# A minibinder against a DUF5348 protein

The starting design is a 76-residue minibinder that rests its second and third helices against the strands and loops of its target, a DUF5348 domain-containing protein from Eubacteriales. Every structure and binding outcome here is a computed prediction, with no measurement behind it.

Target: MIRKGYLAYNHRYSRYEIVFSTDETYMLHCGDCFSIYDTDSGHYVPTRIEYDTNWYLIGTSLKTGALVKINM

Starting design: QQQEEEEEEEEEEFEYALQALILQAKLISPDIAEAVELFRATAKESPEEKKAAIRAFRYLIRLAEEAAEEKKKKKQ

Predicted starting complex, target first:
Amino acid sequence: MIRKGYLAYNHRYSRYEIVFSTDETYMLHCGDCFSIYDTDSGHYVPTRIEYDTNWYLIGTSLKTGALVKINM
Amino acid sequence: QQQEEEEEEEEEEFEYALQALILQAKLISPDIAEAVELFRATAKESPEEKKAAIRAFRYLIRLAEEAAEEKKKKKQ
Repeated sequence: MIRKGYLAYNHRYSRYEIVFSTDETYMLHCGDCFSIYDTDSGHYVPTRIEYDTNWYLIGTSLKTGALVKINM
Repeated sequence: QQQEEEEEEEEEEFEYALQALILQAKLISPDIAEAVELFRATAKESPEEKKAAIRAFRYLIRLAEEAAEEKKKKKQ
């Protein structure tokens, strides 16, 4: 099932999560794959989240509020 | 006809909620404000998906506010 949500940094766990609604989130772990909306191209692009000193996405910028899609 | 009036009222509430969210977000996080602006500009979602997005944005703003409050406490 493909679900749309927004990236947010959760300071309580020092991790990013995908927020689907107030009480429905998915805490991200290293290696989790999803698609992120690229505002420059207007397309979703696949990416993966990883951690090395800081959290980062493969091939794109990581920021709060980014629109994402995940198959779960 | 009653259905059409209810749909107009829901759309007005939705637009009001988005305006409020954008103003709140600008005070705490330009990134969240941009996310709400993008959603407002591109939203073609069902009423349920729109309600879920608004709840998600309120949560994002709350997280940003809590993070900012935690920073103040650590500096004191």

Target residues are always marked "target"; all others belong to the binder. On helix 3, A56, F57 and L60 gather around target Y6, while Y59 hydrogen-bonds to target E17. Farther along, E66 forms a salt bridge with target R12, and A67 meets target H11. Helix 2 lays I32, A35 and L38 against target T64, G65 and Y37, respectively.

## The margins of the interface

Trial 1. Is the combination F14A, A52N and R58E neutral as far as binding goes?

Prediction: Yes, about neutral. Position 14 on helix 1 and position 58 on helix 3 have no lasting contact with the target before or after. N52, like the alanine it replaces, only grazes target F20 and S21. The starting design remains the running best.

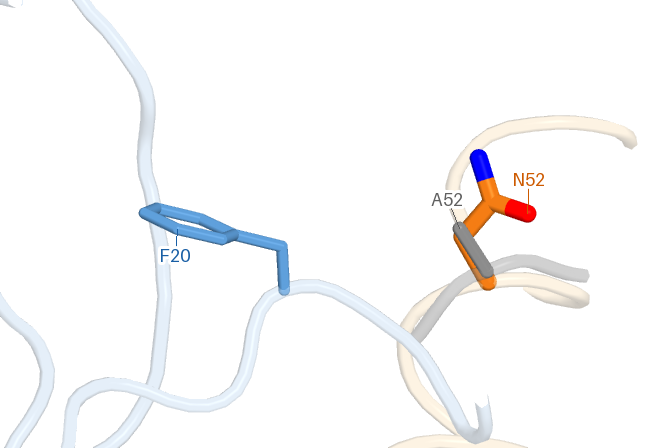
A52N beside target F20, with the old side chain in gray, the new one in orange and the target in blue. Throughout, dashed lines are the polar contacts of just the one model drawn; the text goes by what most predictions agree on, which may be fewer bonds.

Trial 2. How would you describe the impact of E7D and K44E on binding?

Prediction: Negligible, most likely. Neither position 7 on helix 1 nor position 44 in a loop engages the target with either side chain, which may be why even a charge reversal is tolerated. Y59 stops packing against target E17, and L60 against target Y6, at no apparent cost. Neither replacement is kept.

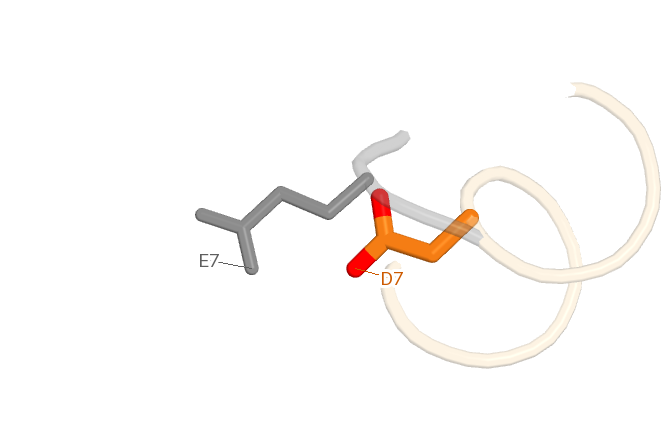
E7D, with no target residue near enough to draw.

## The target's strands and flanking loops

Trial 3. True or false: the variant with Y59R and L60I would outperform the running best in binding the target.

Prediction: True, it would outperform it. On helix 3, Y59 hydrogen-bonds to target E17 and lies against target V19 and T25. R59 keeps that packing, forms salt bridges with target E17 and D23, and hydrogen-bonds to the backbone of target T22. Arginine plausibly suits this acidic patch because its long stem can pack while its tip supplies positive charge.

I60 retains leucine's contacts with target Y6 and A8 but leaves target V19, which A56 now meets. A53 gains target Y6 and L63 gains target N10, while E34 loses its salt bridge to target K63. Both replacements carry forward, and their effects cannot be separated.

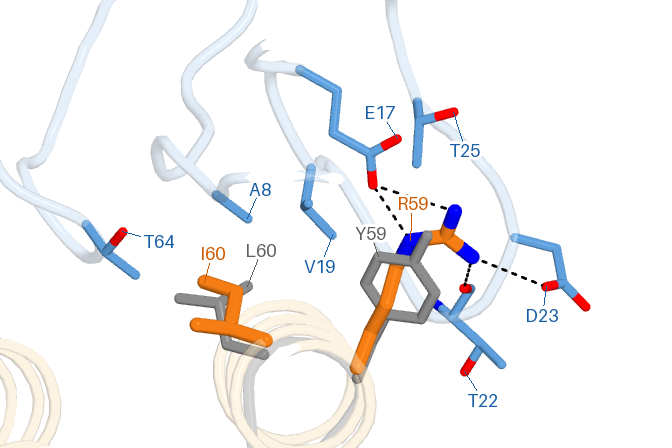
Y59R and L60I among target A8, E17, V19, T22, D23 and T25.

Trial 4. Do D31E, A52S and A53G together leave binding unchanged?

Prediction: No, they are beneficial. On helix 2, D31 rests against target K63. E31, longer by a carbon, also reaches target T64 and hydrogen-bonds to its backbone. On helix 3, position 52 still only brushes target F20 and S21, and G53 gives up most of alanine's contact with target Y6.

F39 now meets target Y6 as I60 leaves it, and F57 gains target G65. Glutamate's reach and the room opened by glycine may both help. All three replacements enter the running best.

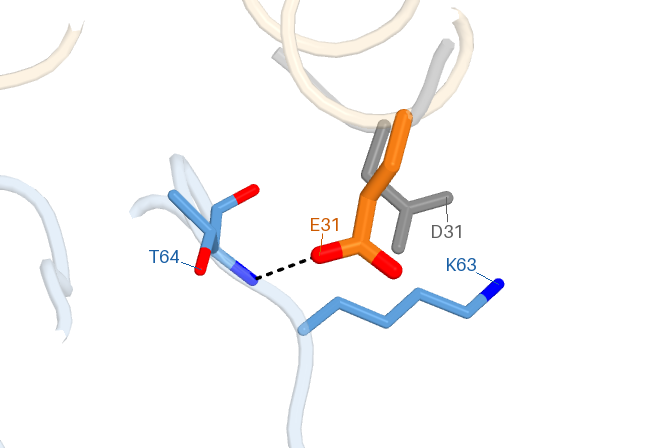
D31E beside target K63 and T64.

## Around target Y6 and H11

Trial 5. What impact do F57S and E66H have on binding?

Prediction: Strongly negative, most likely, and the variant cannot be placed reliably on the target. In the running best, F57 sits against target Y6 and G65, while E66 hydrogen-bonds to target H11 and pairs with target R12. Serine removes a large nonpolar surface from helix 3, and histidine removes a negative charge. Either loss could matter, and both replacements are dropped.

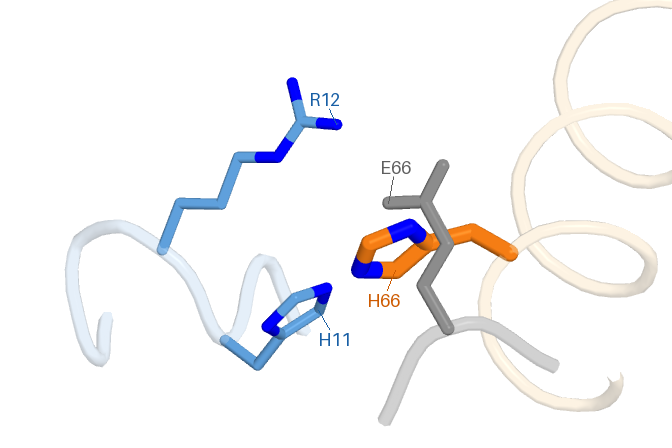
E66H near target H11 and R12, overlaid on the pose of the running best.

Trial 6. True or false: A33V, L63S and A64E together would bind better than the running best.

Prediction: False, the two would roughly tie. Position 33 on helix 2 stays out of contact. On helix 3, S63 gives up leucine's packing against target N10 and only skims target Y9 and H11. Position 64, previously unengaged, now packs against and hydrogen-bonds to target H11, while E66 loses target H11 and R12.

One glutamate may be standing in for another, perhaps helped by new contacts of T42 with target L67 and I60 with target V19. The running best is unchanged.

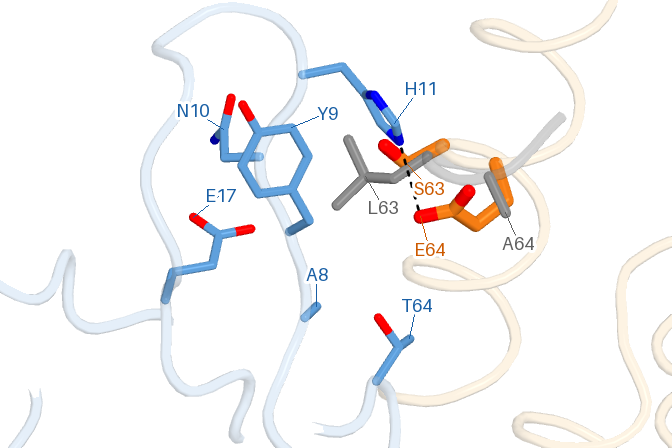
L63S and A64E near target Y9, N10 and H11.

Trial 7. Is the set F39V, A56W and E70W neutral for binding?

Prediction: No, it is highly detrimental, and no dependable bound arrangement emerges. Beforehand, F39 meets target Y6, A56 fits against target V19, and E70, late in helix 3, hardly reaches target H11. Valine may be too short to replace the ring, and tryptophan too bulky for alanine's space. The set is discarded.

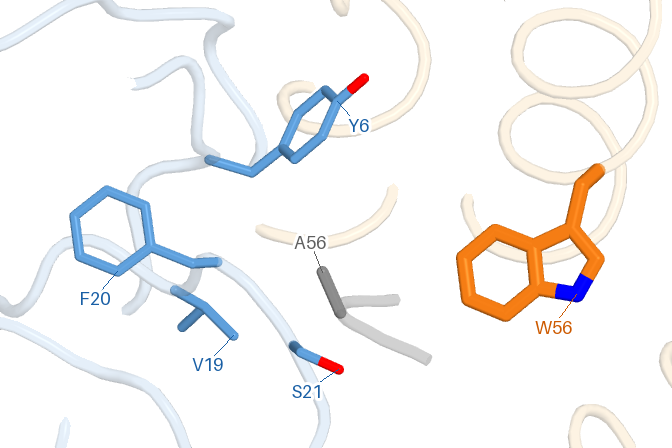
A56W among target Y6, V19, F20 and S21, overlaid on the pose of the running best.

## Where helices 2 and 3 cross the strands

Trial 8. How would you describe the effect of L38N and F57S on binding?

Prediction: Very negative, most likely, leaving the binder's placement uncertain. L38 on helix 2 ordinarily covers target Y37 and T39, and F57 covers target Y6 and G65. Both become polar, presumably weakening hydrophobic packing on both helices. Neither is kept. F57S recurs from trial 5, which casts suspicion on it without isolating it.

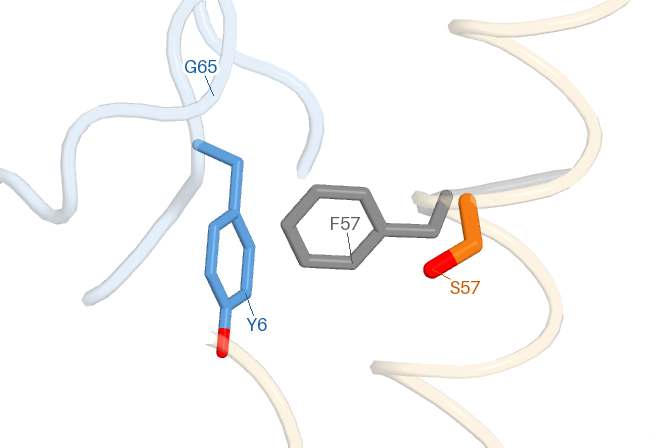
F57S beside target Y6 and G65.

Trial 9. True or false: the variant with T42D, E49P and R59T would outperform the running best.

Prediction: False, it would fall far short, with no trustworthy bound structure. T42 on helix 2 only grazes target L67, but E49 on helix 3 forms a salt bridge with target K4, as R59 does with target E17 and D23. Neither proline nor threonine can supply those charges, and proline may also disturb the helix. None carries forward.

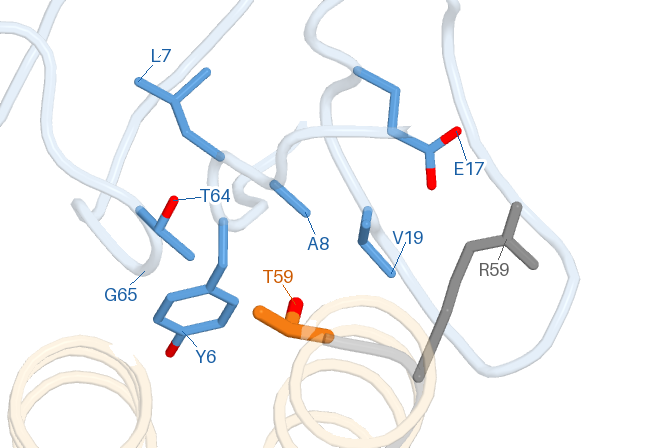
R59T with target Y6, A8, E17 and V19, overlaid on the pose of the running best.

Trial 10. Are L38V and I60M neutral as far as binding goes?

Prediction: No, they are severely detrimental, and the variant finds no clear seat on the target. In the running best, L38 contacts target Y37 and T39, and I60 contacts target A8. Both replacements stay hydrophobic, so shape is the likelier issue: valine is shorter than leucine, and methionine is longer and more flexible than isoleucine. The pair is dropped.

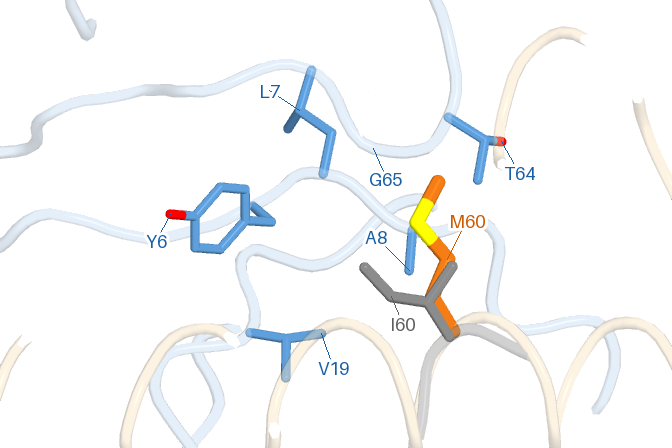
I60M near target Y6, A8 and V19, overlaid on the pose of the running best.

Trial 11. What is the impact of F39N, S52H and A67G on binding?

Prediction: Strongly negative, most likely. N39 keeps phenylalanine's contact with target Y6 and adds a hydrogen bond to it. H52, like serine, only skims target F20 and S21. G67 loses most of alanine's contact with target H11, which E70 now meets. E66 loses its bonds to target H11 and R12, and E31 its packing against target T64.

A hydrogen bond may be poor compensation for an aromatic ring, and glycine here may loosen helix 3. The running best stands.

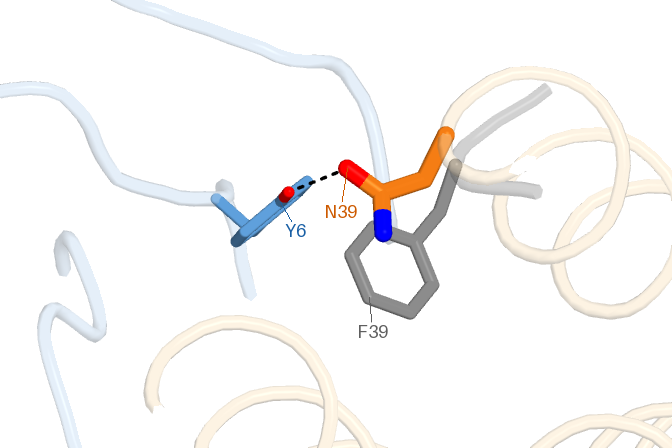
F39N beside target Y6.

## The target's T22 and T64 loops and the strands between

Trial 12. True or false: I32H with R55Y would bind better than the running best.

Prediction: False, it would underperform. I32 on helix 2 lies against target T64, which histidine scarcely reaches. On helix 3, tyrosine moves position 55 from target S21 to target T22. R59 loses its hydrogen bond to the backbone of target T22, and E31 stops packing against target K63 and T64. The hold on both loops seems to suffer, and neither replacement is kept.

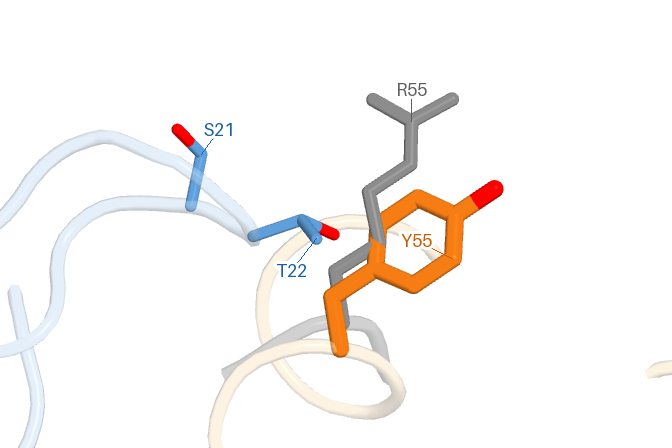
R55Y beside target S21 and T22.

Trial 13. Do E6S, F57R and K74L amount to a neutral change in binding?

Prediction: No, they are highly detrimental, and the bound arrangement is unresolved. E6 on helix 1 and K74 near the end of helix 3 have no persistent target contacts to lose. That makes F57R the likeliest cause, since it puts a charge where a nonpolar ring meets target Y6 and G65. The running best stays.

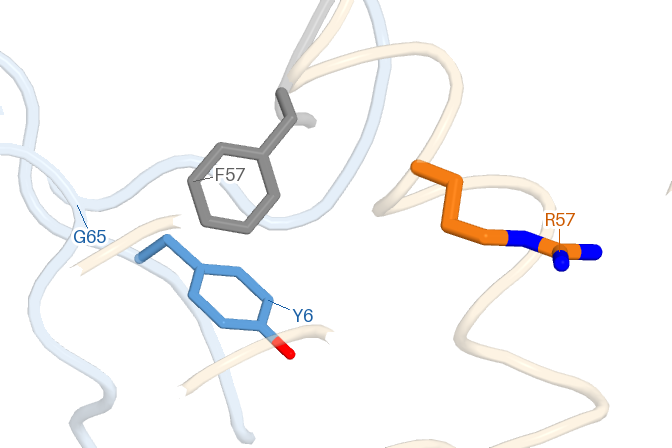
F57R near target Y6 and G65, overlaid on the pose of the running best.

Trial 14. How would you describe the impact of F57I, R59I and E66Q on binding?

Prediction: Negligible, most likely. I57 leaves target G65 and only brushes target Y6. I59 lacks arginine's salt bridges but lies against target V19 and D23, while Q66 lets go of target H11 and R12.

The binder shifts: A35 gains target T64, and L38 gains target K63 and G65. E31 loses target K63 and its hydrogen bond to target T64, which I32 also leaves. Nonpolar packing in the new position may offset the losses, though the contacts do not fully explain the tie. The variant is not adopted.

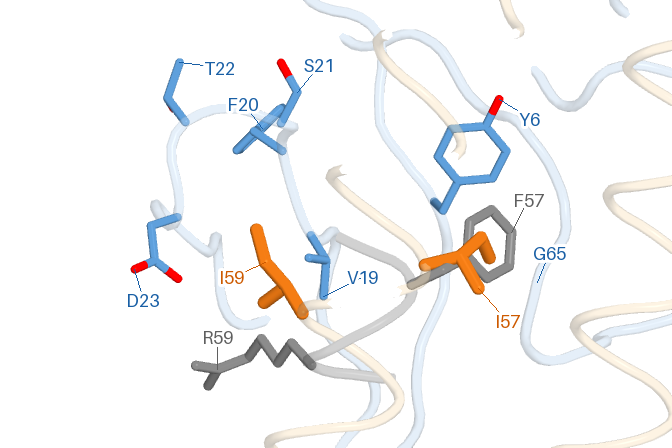
R59I and F57I among target Y6, V19, D23 and G65.

Trial 15. True or false: the variant with A35I and F57Y would outperform the running best.

Prediction: False, it would underperform by a wide margin. Y57 keeps the ring's contacts with target Y6 and G65 and adds a hydrogen bond to the latter's backbone. I35 meets target T64, whereas alanine meets target G65, and E31 loses its hold on target K63 and T64. Extra bulk at either position may crowd helix 2 away from this loop. Both replacements are dropped.

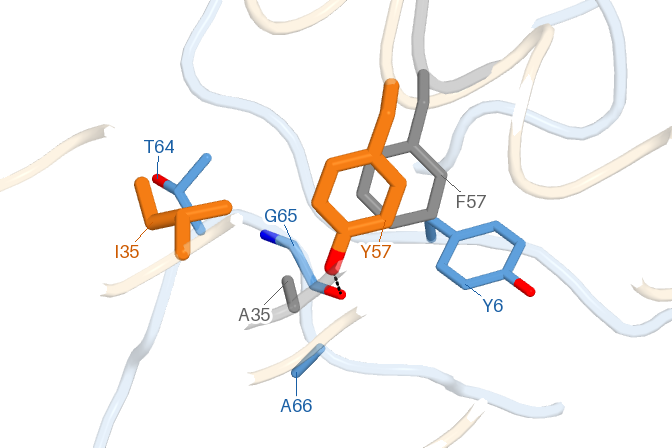
F57Y and A35I beside target Y6, T64, G65 and A66.

Trial 16. Is the combination E31V, I60L and A67V neutral for binding?

Prediction: No, it is very detrimental, with no reliable placement. Valine's side chain cannot reproduce the hydrogen bond from E31 to target T64, and V67 adds bulk where alanine fits against target H11. I60L, beside target A8, restores a residue the starting design accommodates, so the valines seem likelier causes. None is kept.

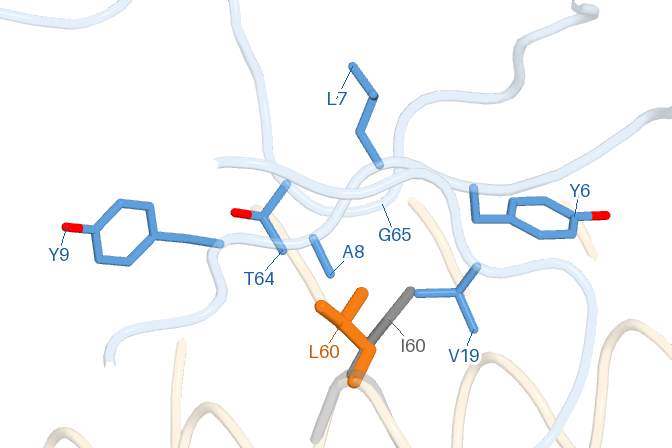
I60L near target Y6, A8 and V19, overlaid on the pose of the running best.

Trial 17. What effect do E31F, F57Y and R59I have on binding?

Prediction: Strongly negative, most likely, and no convincing complex emerges. F31 cannot make glutamate's hydrogen bond to target T64, Y57 adds a hydroxyl beside target Y6 and G65, and I59 removes the charge facing target E17 and D23. R59I is tolerated in trial 14, so the other replacements, or the combination, may be responsible. The running best remains.

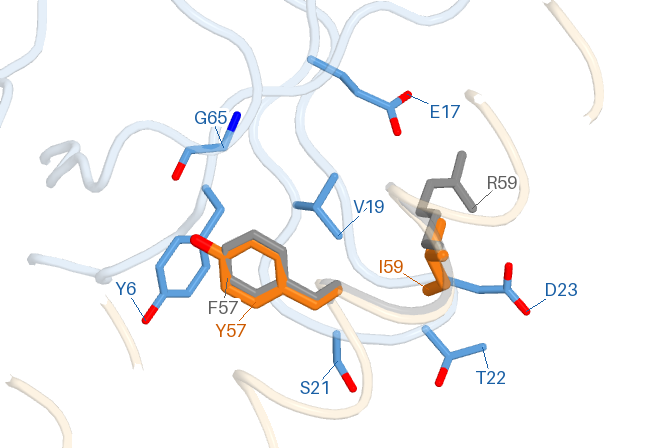
R59I and F57Y near target Y6, E17, V19, D23 and G65, overlaid on the pose of the running best.

## The interface as a whole

The overall best design comes from trial 4. It carries D31E, A52S, A53G, Y59R and L60I, has a confidently modelled interface, and is predicted to bind far better than the start.

Final design: QQQEEEEEEEEEEFEYALQALILQAKLISPEIAEAVELFRATAKESPEEKKSGIRAFRRIIRLAEEAAEEKKKKKQ

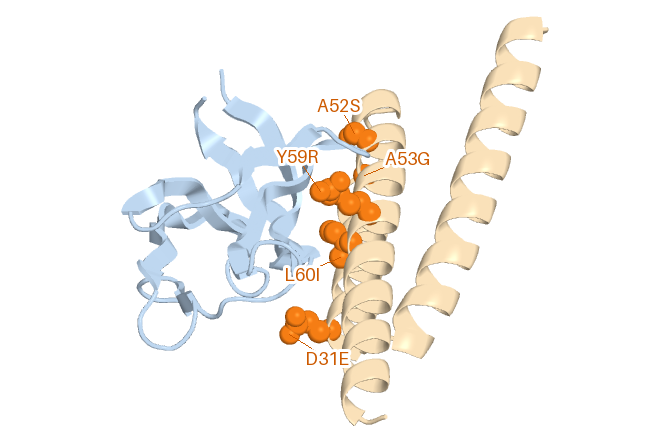
The final complex, with the target in pale blue, the binder in pale orange and side chains that differ from the start as orange spheres.

Because the replacements come in groups, preferences at single positions are inferences. The predictions favor a closely fitted nonpolar center: F39 and F57 against target Y6, I60 against target A8, L38 against target Y37 and T39, and I32 against target T64. Small residues at 35, 53, 56 and 67 appear to let the helices sit close.

Around that center, they favor long charged side chains: arginine at 59 for target E17 and D23, and glutamate at 31 for the backbone of target T64. E49 and E66 pair with target K4 and R12. Tied variants suggest that the salt bridges of E66, and even R59, can be traded for other contacts.

The predictions argue against polar or charged residues at 57, including tyrosine; only isoleucine is tolerated in place of phenylalanine, and then in a shifted pose. They also discourage nonpolar residues at 31, shortening L38 or F39, and enlarging A35 or A56. A new hydrogen bond is no assurance of better predicted binding when the packing around it suffers.